# Nanobody mutations against a DUF4440 domain-containing protein

The target was a DUF4440 domain-containing protein from leotiomyceta.

Target sequence: MTSIIQNSSPVDVVKAFIACVRTKDVEHMRKMMHPKATACLIRENEPHFKPLAEAIDPLAKAEQELVEVSWDEVEHIDGEYATVWATWSMHWDGELHQLGSSSYSCWKSPLSGWIILTMSDVARPPNDTVRV

Starting nanobody, numbered sequentially along the chain: EVQLVESGGGVVQPGGSLRLSCVASRIISSLKVMAWYRQTPGNQRDWLATILVDDYTFYADSVKGRFTVSRDNAKNTVYLQMNSLRPEDTALYYCRDLVRGYWGQGTLVTVSS

Folding the sequences together gives this model.
């Protein structure tokens, strides 16, 4: 049942998508994204491109407790198109594993409301000094 | 200006309670991911508890059920409620902003009769 998502803003959809990480609810995440959604993940100063489904599907089988939270979201909307910026942290079994920032693009589907088209992010290990 | 200031340490009998506070300065405009650690002389700092931006929490096994981390965003403050204190809880207690990497100066807790 996706009626609640139909009326959500782009930023609410992205926050709900991120919140699904801790419940490992990949089925629900897939309903918040286009079937052809893509990801670009910057790790160790290299971009890695893949279907967004490939990035999230392993969550269902992860043994660790995984918790992602986000803050300082910025939303821009132009008609049926939107972007959402977010800063985030990822914790594995209670330990801060990664910090980063993400950019999402979203489309207002006539049938589903806002859904994710693309996600790109950068992730880095935690340290005593945050890069600006 | 000092980024993080702990307070509330002191001397307490075994079985007693203390509440530690960690006040963040304006340079930390809002609390995101905050943690408590403790240290005894000659040892590395041990992680105790973490609180996330949405109040989700994690605890080390050694303190689970006895310690509670919480926060008050209006006061830019993180707390550590410590109950059922034991002599082995004697340590210097630090809060840390895990996003920015800042440490406080520490507050001493001594558990002794």
């Amino acid at each position: 049942m996706t009626s609640i998502i139909q009326n959500s803003s782009p930023v609410d959809v992205v926050k709900a998508f991120i919140a699904c990480v801790r419940t490992k609810d990949v089925e629900h995440m897939r309903k918040m994204m286009h079937p052809k959604a893509t990801a670009c993940l910057i790790r160790e100063n290299e971009p890695h491109f893949k279907p967004l489904a490939e990035a999230i599907d392993p969550l269902a089988k992860a043994e660790q407790e995984l918790v992602e939270v986000s803050w300082d979201e910025v939303e821009h909307i132009d008609g049926e198109y939107a972007t959402v910026w977010a800063t985030w942290s990822m914790h594995w079994d209670g330990e801060l594993h990664q910090l980063g920032s993400s950019s999402y693009s979203c489309w207002k589907s006539p049938l589903s409301g806002w859904i994710i088209l693309t996600m790109s992010d950068v992730a880095r290990p935690p340290n005593d000094t945050v890069r600006v | 200006e000092v980024q993080l200031v702990e307070s509330g340490g002191g001397v307490v009998q075994p079985g007693g309670s203390l509440r530690l506070s960690c006040v963040a300065s304006r340079i930390i405009s809002s609390l995101k991911v905050m943690a408590w650690y403790r240290q005894t002389p000659g040892n590395q700092r041990d992680w105790l508890a973490t609180i996330l931006v949405d109040d989700y929490t994690f605890y080390a096994d050694s303190v689970k059920g006895r310690f509670t981390v919480s926060r008050d965003n209006a006061k830019n403050t993180v707390y550590l409620q410590m109950n059922s204190l034991r002599p082995e809880d004697t340590a210097l207690y630090y809060c840390r902003d895990l996003v920015r990497g800042y440490w406080g100066q520490g507050t001493l807790v001594t558990v002794s009769s």

All structures and effects on binding were computed rather than measured, and may be mistaken.

## Leu52Phe + Arg100Tyr

In the starting design, the first baseline, Leu52 of CDR2 packed against the target's strand residues Val67, Val69 and His91. Arg100 of CDR3 had no persistent partner. Predicted affinity decreased sharply when both became aromatic.

Phe52 retained leucine's partners, and Tyr100 only grazed target Asn127 and Thr129. The binder gained contacts at target His91, Gly94 and Glu95, but its Val33 and Val53 left target Trp71, and its Phe58 left target Val67. These losses may have outweighed the gains, though neither mutation could be blamed individually.

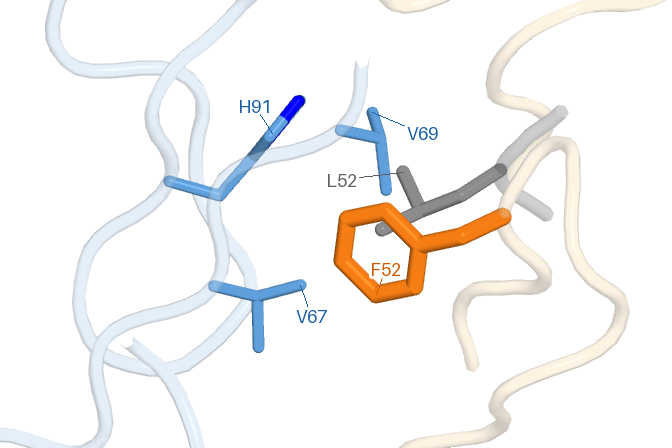
Leu52Phe beside target Val67, Val69 and His91, with the old side chain gray, the new one orange and target residues blue. Each close-up shows one of several predicted models, with close polar atoms joined by dashes; the text goes by what most predictions agree on, which may be fewer bonds.

## Asp54Phe + Leu98Ser

Asp54 in CDR2 formed a salt bridge with Arg22 on a target helix, while Leu98 in CDR3 brushed target Leu96 and Leu99. This pair was predicted to weaken binding greatly.

The variant could not be placed on the target with confidence. Phenylalanine cannot supply the charge that complemented the arginine, which was a plausible cause, although Leu98Ser may have contributed.

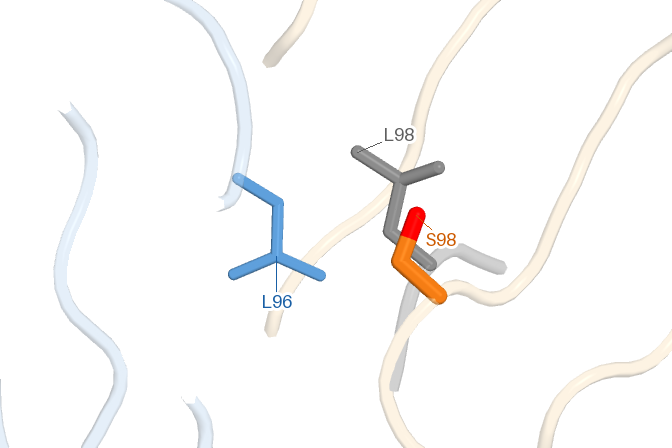
Leu98Ser near target Leu96.

## Phe58Ser + Leu98Asp

Phe58 in CDR2 lay against target Val67, His91 and Gly94, and Leu98 made only its light contacts with target Leu96 and Leu99. Replacing both with polar residues gave a better predicted binder, which became the baseline.

Ser58 hydrogen-bonded to target Glu65. Asp98 hydrogen-bonded to target His91 and packed against target Leu96. The binder's Val33 also reached target His91, and its framework Trp47 settled against target Gly94, bonding to the backbone. Short polar side chains apparently suited these polar partners, and removing the ring may have made room for Trp47. The two contributions were not separated.

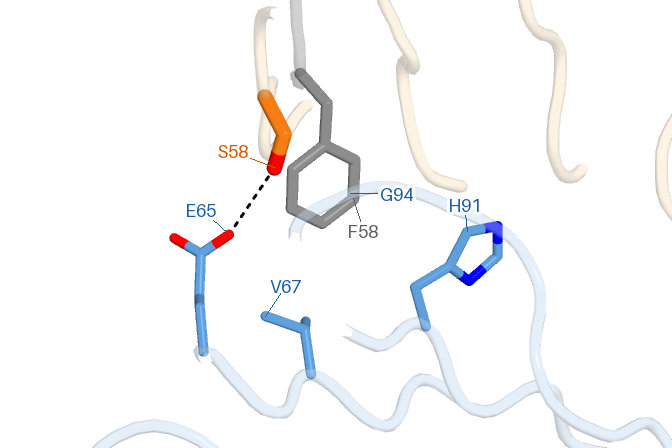
Phe58Ser with target Glu65, Val67, His91 and Gly94.

## Asp98Tyr

This mutation put an aromatic ring in place of the CDR3 aspartate that bonded to target His91 and touched target Leu96. The predicted effect was negative.

Tyr98 packed against both residues but lacked the hydrogen bond. The binder's Tyr102 gained contact with target Val130, while Trp47 lost its bond to target Gly94 and Tyr56 its packing with target Arg22 and Glu65. As a single change, it suggested that a compact hydrogen-bond acceptor served this position better than added bulk.

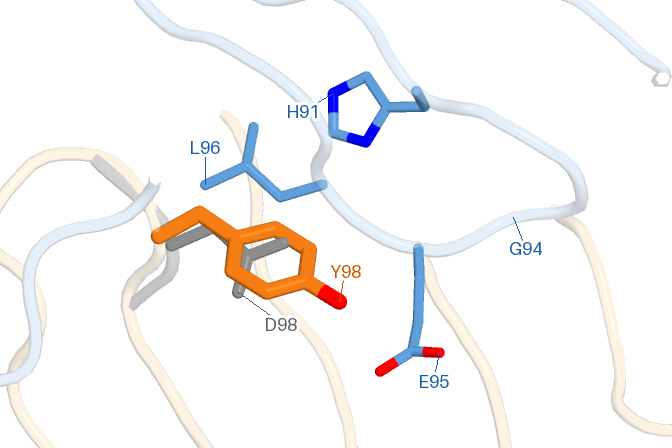
Asp98Tyr with target His91, Gly94, Glu95 and Leu96.

## Tyr56Phe + Arg96Asn

Tyr56 in CDR2 rested against target Arg22, Glu65 and Val67 and hydrogen-bonded to the glutamate. The binder's Arg96, at the base of CDR3, lightly touched target Leu96 and the loop from Pro126 to Asp128. The variant was a far poorer predicted binder.

No reliable binding geometry emerged. The mutations removed both the hydroxyl available to target Glu65 and a positive charge near target Asp128, and either loss could have been responsible.

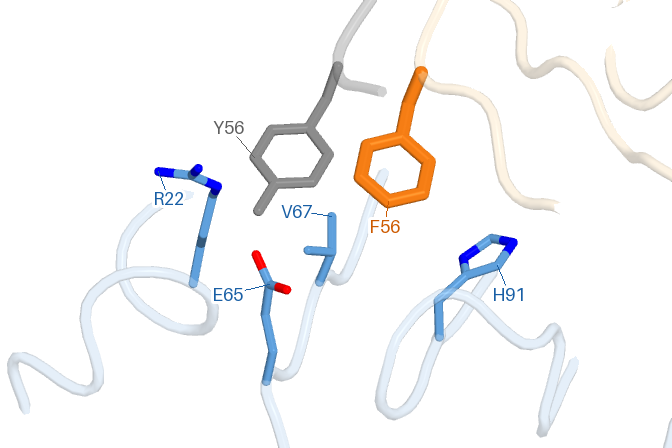
Tyr56Phe with target Arg22, Glu65, Val67 and His91.

## Thr50His + Leu52Gly

Within CDR2, Thr50 hydrogen-bonded to the backbone of target Gly94, and Leu52 covered target Val67, Val69 and His91. Together, the mutations produced a large decrease in predicted affinity.

The modelled complex was too uncertain to assign contacts. Glycine would leave the valine patch uncovered, while histidine might be too bulky for threonine's close approach to the target backbone.

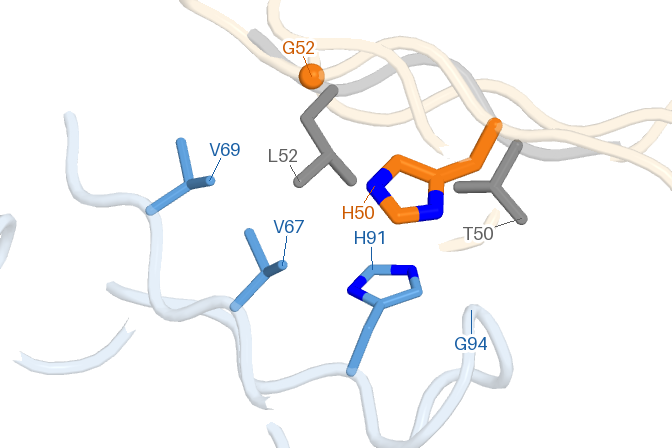
Thr50His and Leu52Gly with target Val67, Val69, His91 and Gly94.

## Lys32Arg + Asp98Glu

Lys32 in CDR1 packed against target Trp71 and formed a salt bridge with target Asp72. Asp98 held its hydrogen bond to target His91, beside target Leu96. Both mutations preserved charge, and they were predicted to weaken binding substantially.

Arg32 reproduced the lysine's contacts. Glu98 still touched target Leu96 but lost the histidine bond, making a backbone hydrogen bond with target Asn127 instead. The binder also lost Trp47's bond to target Gly94, Leu52's contact with target Val67 and Tyr56's with target Arg22. Glutamate's extra methylene may have misplaced the carboxylate, although an effect of Arg32 was not excluded.

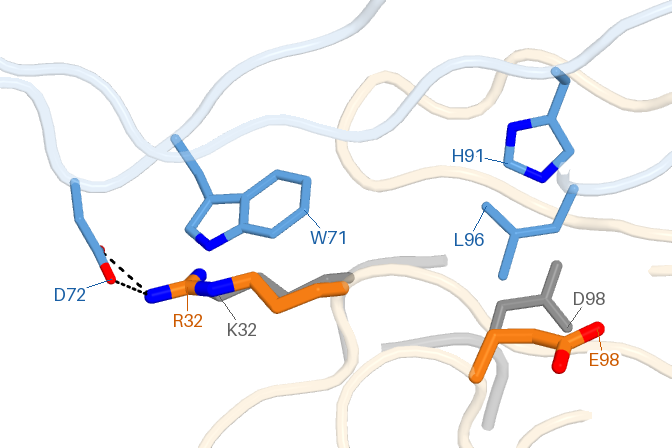
Asp98Glu and Lys32Arg with target Trp71, Asp72, His91 and Leu96.

## Asp98Pro + Gly101Ile

Both sites lay in CDR3, where Asp98 engaged target His91 and Leu96, and Gly101 just reached target Asn127 and Asp128. The predicted effect was strongly negative.

Pro98 kept only the leucine contact, and Ile101 packed against target Asn127 and Thr129. Trp47's bond to target Gly94 disappeared, as did Tyr56's packing with target Arg22 and Glu65. The new nonpolar contacts probably did not repay these losses, and both mutations may have restricted the loop's shape.

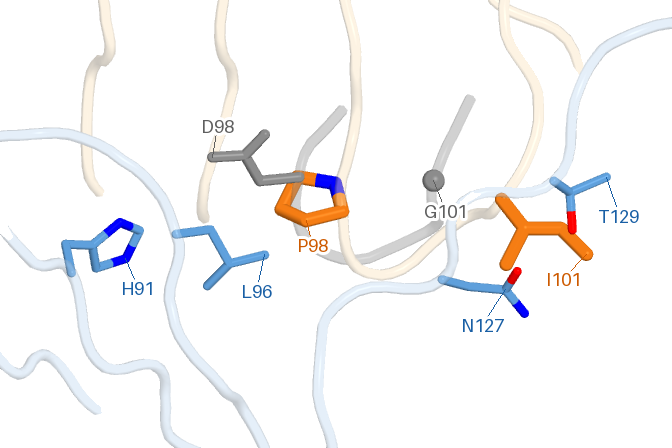
Asp98Pro and Gly101Ile with target His91, Leu96, Asn127 and Thr129.

## Ser58Lys + Asp98Glu

This variant lengthened Ser58, which bonded to target Glu65, and Asp98, which bonded to target His91. Predicted affinity decreased steeply.

Lys58 formed a salt bridge with target Glu65 and lay against target Asp93 and Gly94. However, Glu98 again touched target Leu96 without bonding to the histidine, and the binder's Trp47 and Trp103 lost hydrogen bonds to target Gly94 and Asp128, respectively. The recurrence cast suspicion on Glu98, though lysine might also have crowded Trp47.

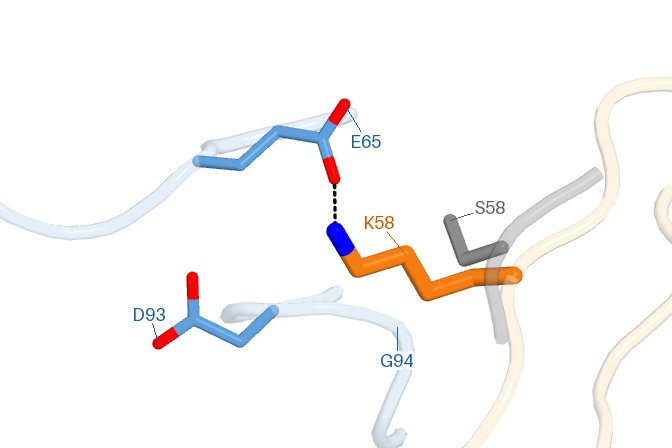
Ser58Lys with target Glu65, Asp93 and Gly94.

## Thr50Glu

Glutamate replaced the CDR2 threonine that bonded to the backbone of target Gly94. This change alone made a much poorer predicted binder.

The variant had no dependable modelled orientation. A carboxylate normally cannot donate a hydrogen bond as threonine does, and it would bring negative charge near target Glu95. Together with the histidine variant, this suggested a preference for a small, neutral side chain.

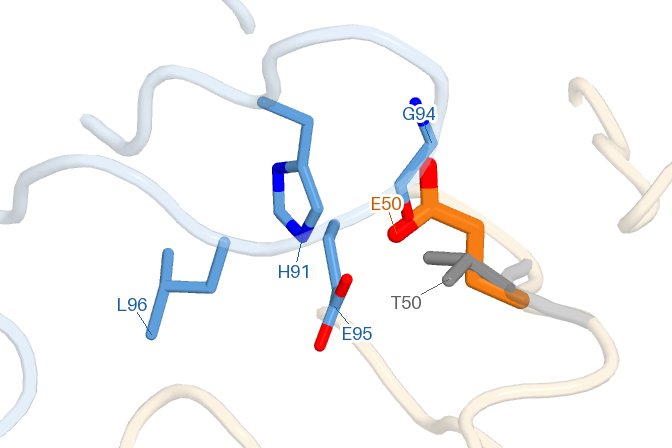
Thr50Glu laid onto the baseline's pose, with target His91, Gly94, Glu95 and Leu96.

## Val53Ser

Val53 in CDR2 packed against Val69 on a target strand. Serine at this position was predicted to weaken binding markedly.

Ser53 merely skimmed target Val69, Ser70 and Trp71, and the binder's Tyr56 lost contact with target Arg22. The smaller, polar side chain probably covered this largely hydrophobic surface too poorly.

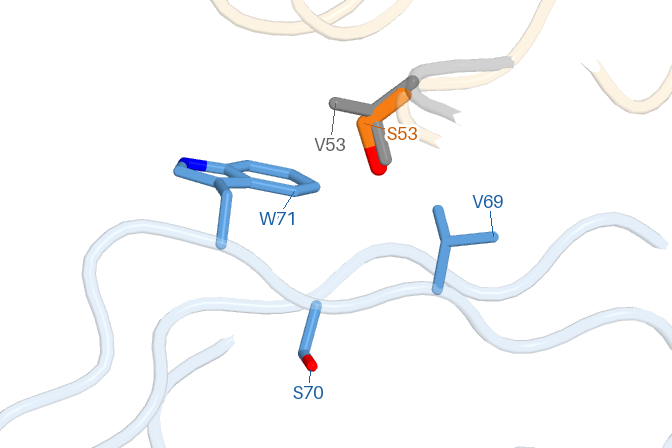
Val53Ser with target Val69, Ser70 and Trp71.

## Val33Ile + Arg96Gly

Val33 in CDR1 touched target Trp71 and His91, while the binder's Arg96 sat loosely against target Leu96 and the loop carrying Asp128. The predicted effect of the pair was large and negative.

The resulting complex was not well defined. Isoleucine may have overfilled the valine's space, but the loss of arginine, shared with the Tyr56Phe + Arg96Asn variant, was also a possible cause.

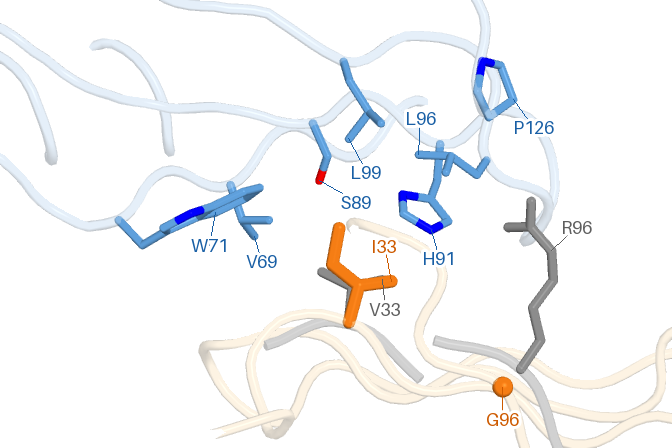
Val33Ile and Arg96Gly with target Val69, Trp71, Ser89, His91, Leu96, Leu99 and Pro126.

## Asp54Thr + Asp98Ser

These mutations neutralized the aspartates paired with target Arg22 and His91, respectively. Predicted affinity decreased by a wide margin.

Thr54 packed against target Val69 and had no salt bridge, while Ser98 only brushed target Leu96 and Leu99. The binder's Ser58 gained a bond to the backbone of target Gly94 as Trp47 lost its own, and Leu52 and Val53 lost contact with target Val67 and Val69, respectively. Small hydroxyl side chains appeared unable to replace at least one of the carboxylates.

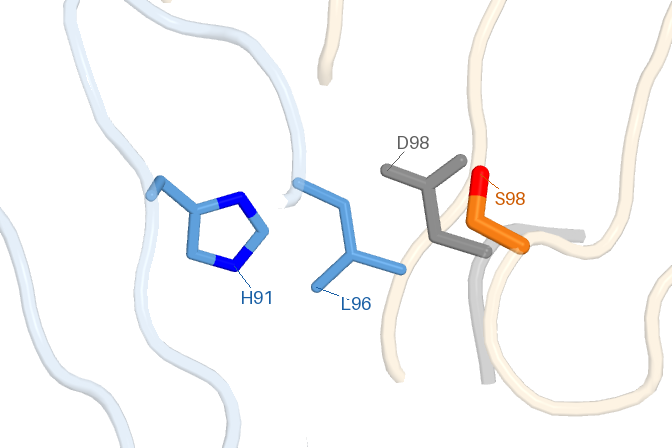
Asp98Ser with target His91 and Leu96.

## Val53Ile + Gly101Gln

Val53 contacted target Val69, and Gly101 sat at the fringe of target Asn127 and Asp128. Enlarging both was predicted to strengthen binding, and the variant became the baseline.

Ile53 spanned target Val69 and Trp71. Gln101 packed against target Leu99, Pro126 and Asn127 and hydrogen-bonded to the asparagine's backbone. The binder's Lys32 lost its salt bridge with target Asp72. Greater hydrophobic coverage at position 53 would fit the opposite result with serine, but the glutamine's hold on the target loop could equally have supplied the gain.

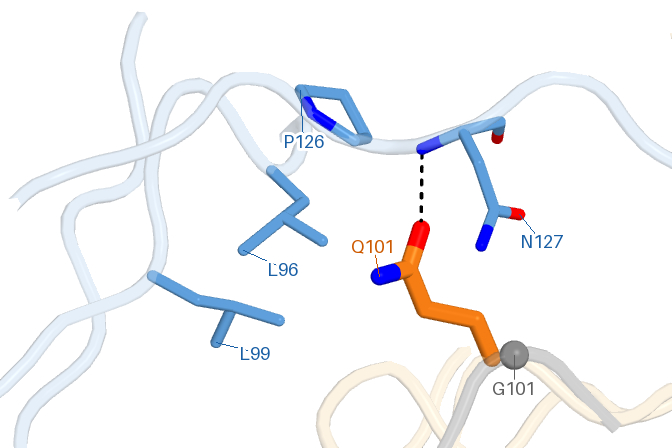
Gly101Gln with target Leu96, Leu99, Pro126 and Asn127.

## Leu52Tyr

Leu52 still lay over target Val67, Val69 and His91. With tyrosine there, predicted affinity increased, and the mutation was carried into the baseline.

Tyr52 kept the same partners. The binder's Trp47 gained contact with target Asp93, Gln101 exchanged target Leu99 for Leu96, and Tyr56 lost its packing against target Glu65. The ring may have covered the strand surface more fully. The contacts did not explain the contrast with the earlier phenylalanine variant, which lacked the hydroxyl but also carried Arg100Tyr and had a different background.

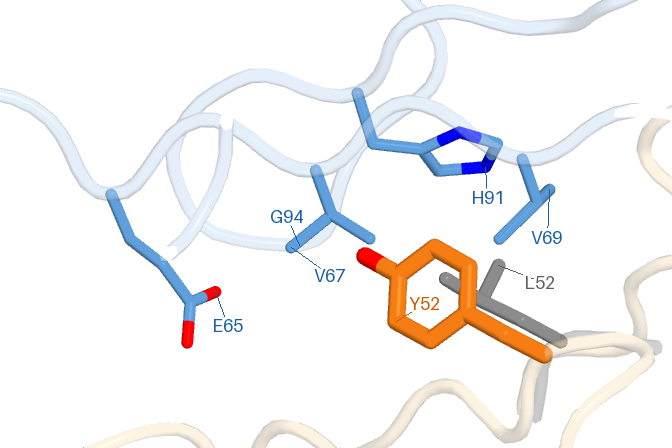
Leu52Tyr with target Glu65, Val67, Val69, His91 and Gly94.

## Arg96Gln

In this baseline, the binder's Arg96 formed a salt bridge with target Asp128. Substituting glutamine gave a far poorer predicted binder.

Gln96 found no lasting partner, and the nanobody shifted on the target. Trp47 lost its bond to target Gly94, and both Asp98 and Gln101 left target Leu96. The arginine probably helped to position CDR3, consistent with the earlier variants carrying asparagine or glycine here.

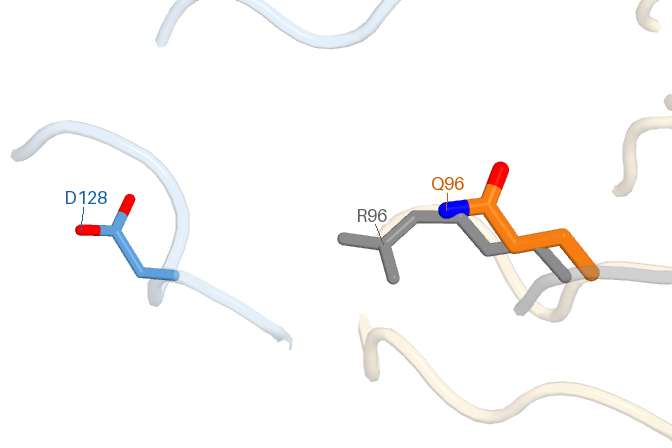
Arg96Gln with target Asp128.

## Final design

The best design combined Leu52Tyr + Val53Ile + Phe58Ser + Leu98Asp + Gly101Gln. It was a far better predicted binder than the start, with a confidently modelled interface.

Final sequence: EVQLVESGGGVVQPGGSLRLSCVASRIISSLKVMAWYRQTPGNQRDWLATIYIDDYTSYADSVKGRFTVSRDNAKNTVYLQMNSLRPEDTALYYCRDDVRQYWGQGTLVTVSS

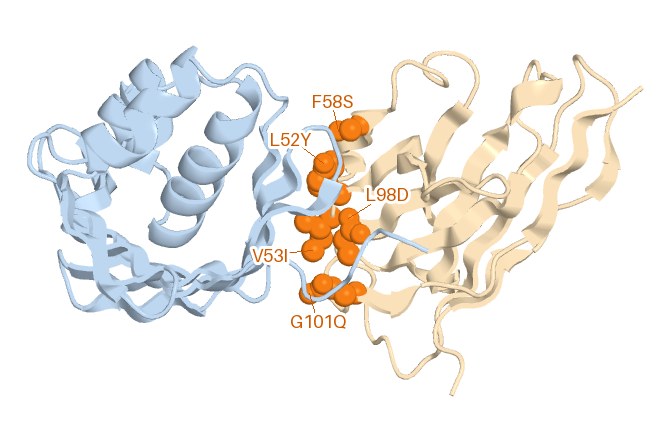
The final complex, with the target pale blue, the binder pale orange and side chains that differ from the start shown as orange spheres.

## What the predictions favored

The predictions favored hydrophobic coverage of the target strands bearing Val67, Val69, Trp71 and His91. Tyrosine at binder position 52 and isoleucine at 53 provided it, supported by Lys32, Val33 and Val99.

Around this patch, they favored closely matched polar pairs: binder Asp54 with target Arg22, Tyr56 and Ser58 with target Glu65, Asp98 with target His91, and Arg96 with target Asp128. Binder Thr50 and Trp47 bonded to the backbone of target Gly94, and Gln101 to that of target Asn127. Single mutations supported the choices at binder positions 50, 52, 53, 96 and 98, whereas the others rested on paired changes or modelled contacts.

The changes to avoid were a long acidic residue at binder position 50, a small polar one at 53, loss of arginine at 96 and replacement of Asp98. Every variant lacking Asp54 also had lower predicted affinity. New contacts, even a salt bridge, did not ensure a predicted gain when established hydrogen bonds were lost.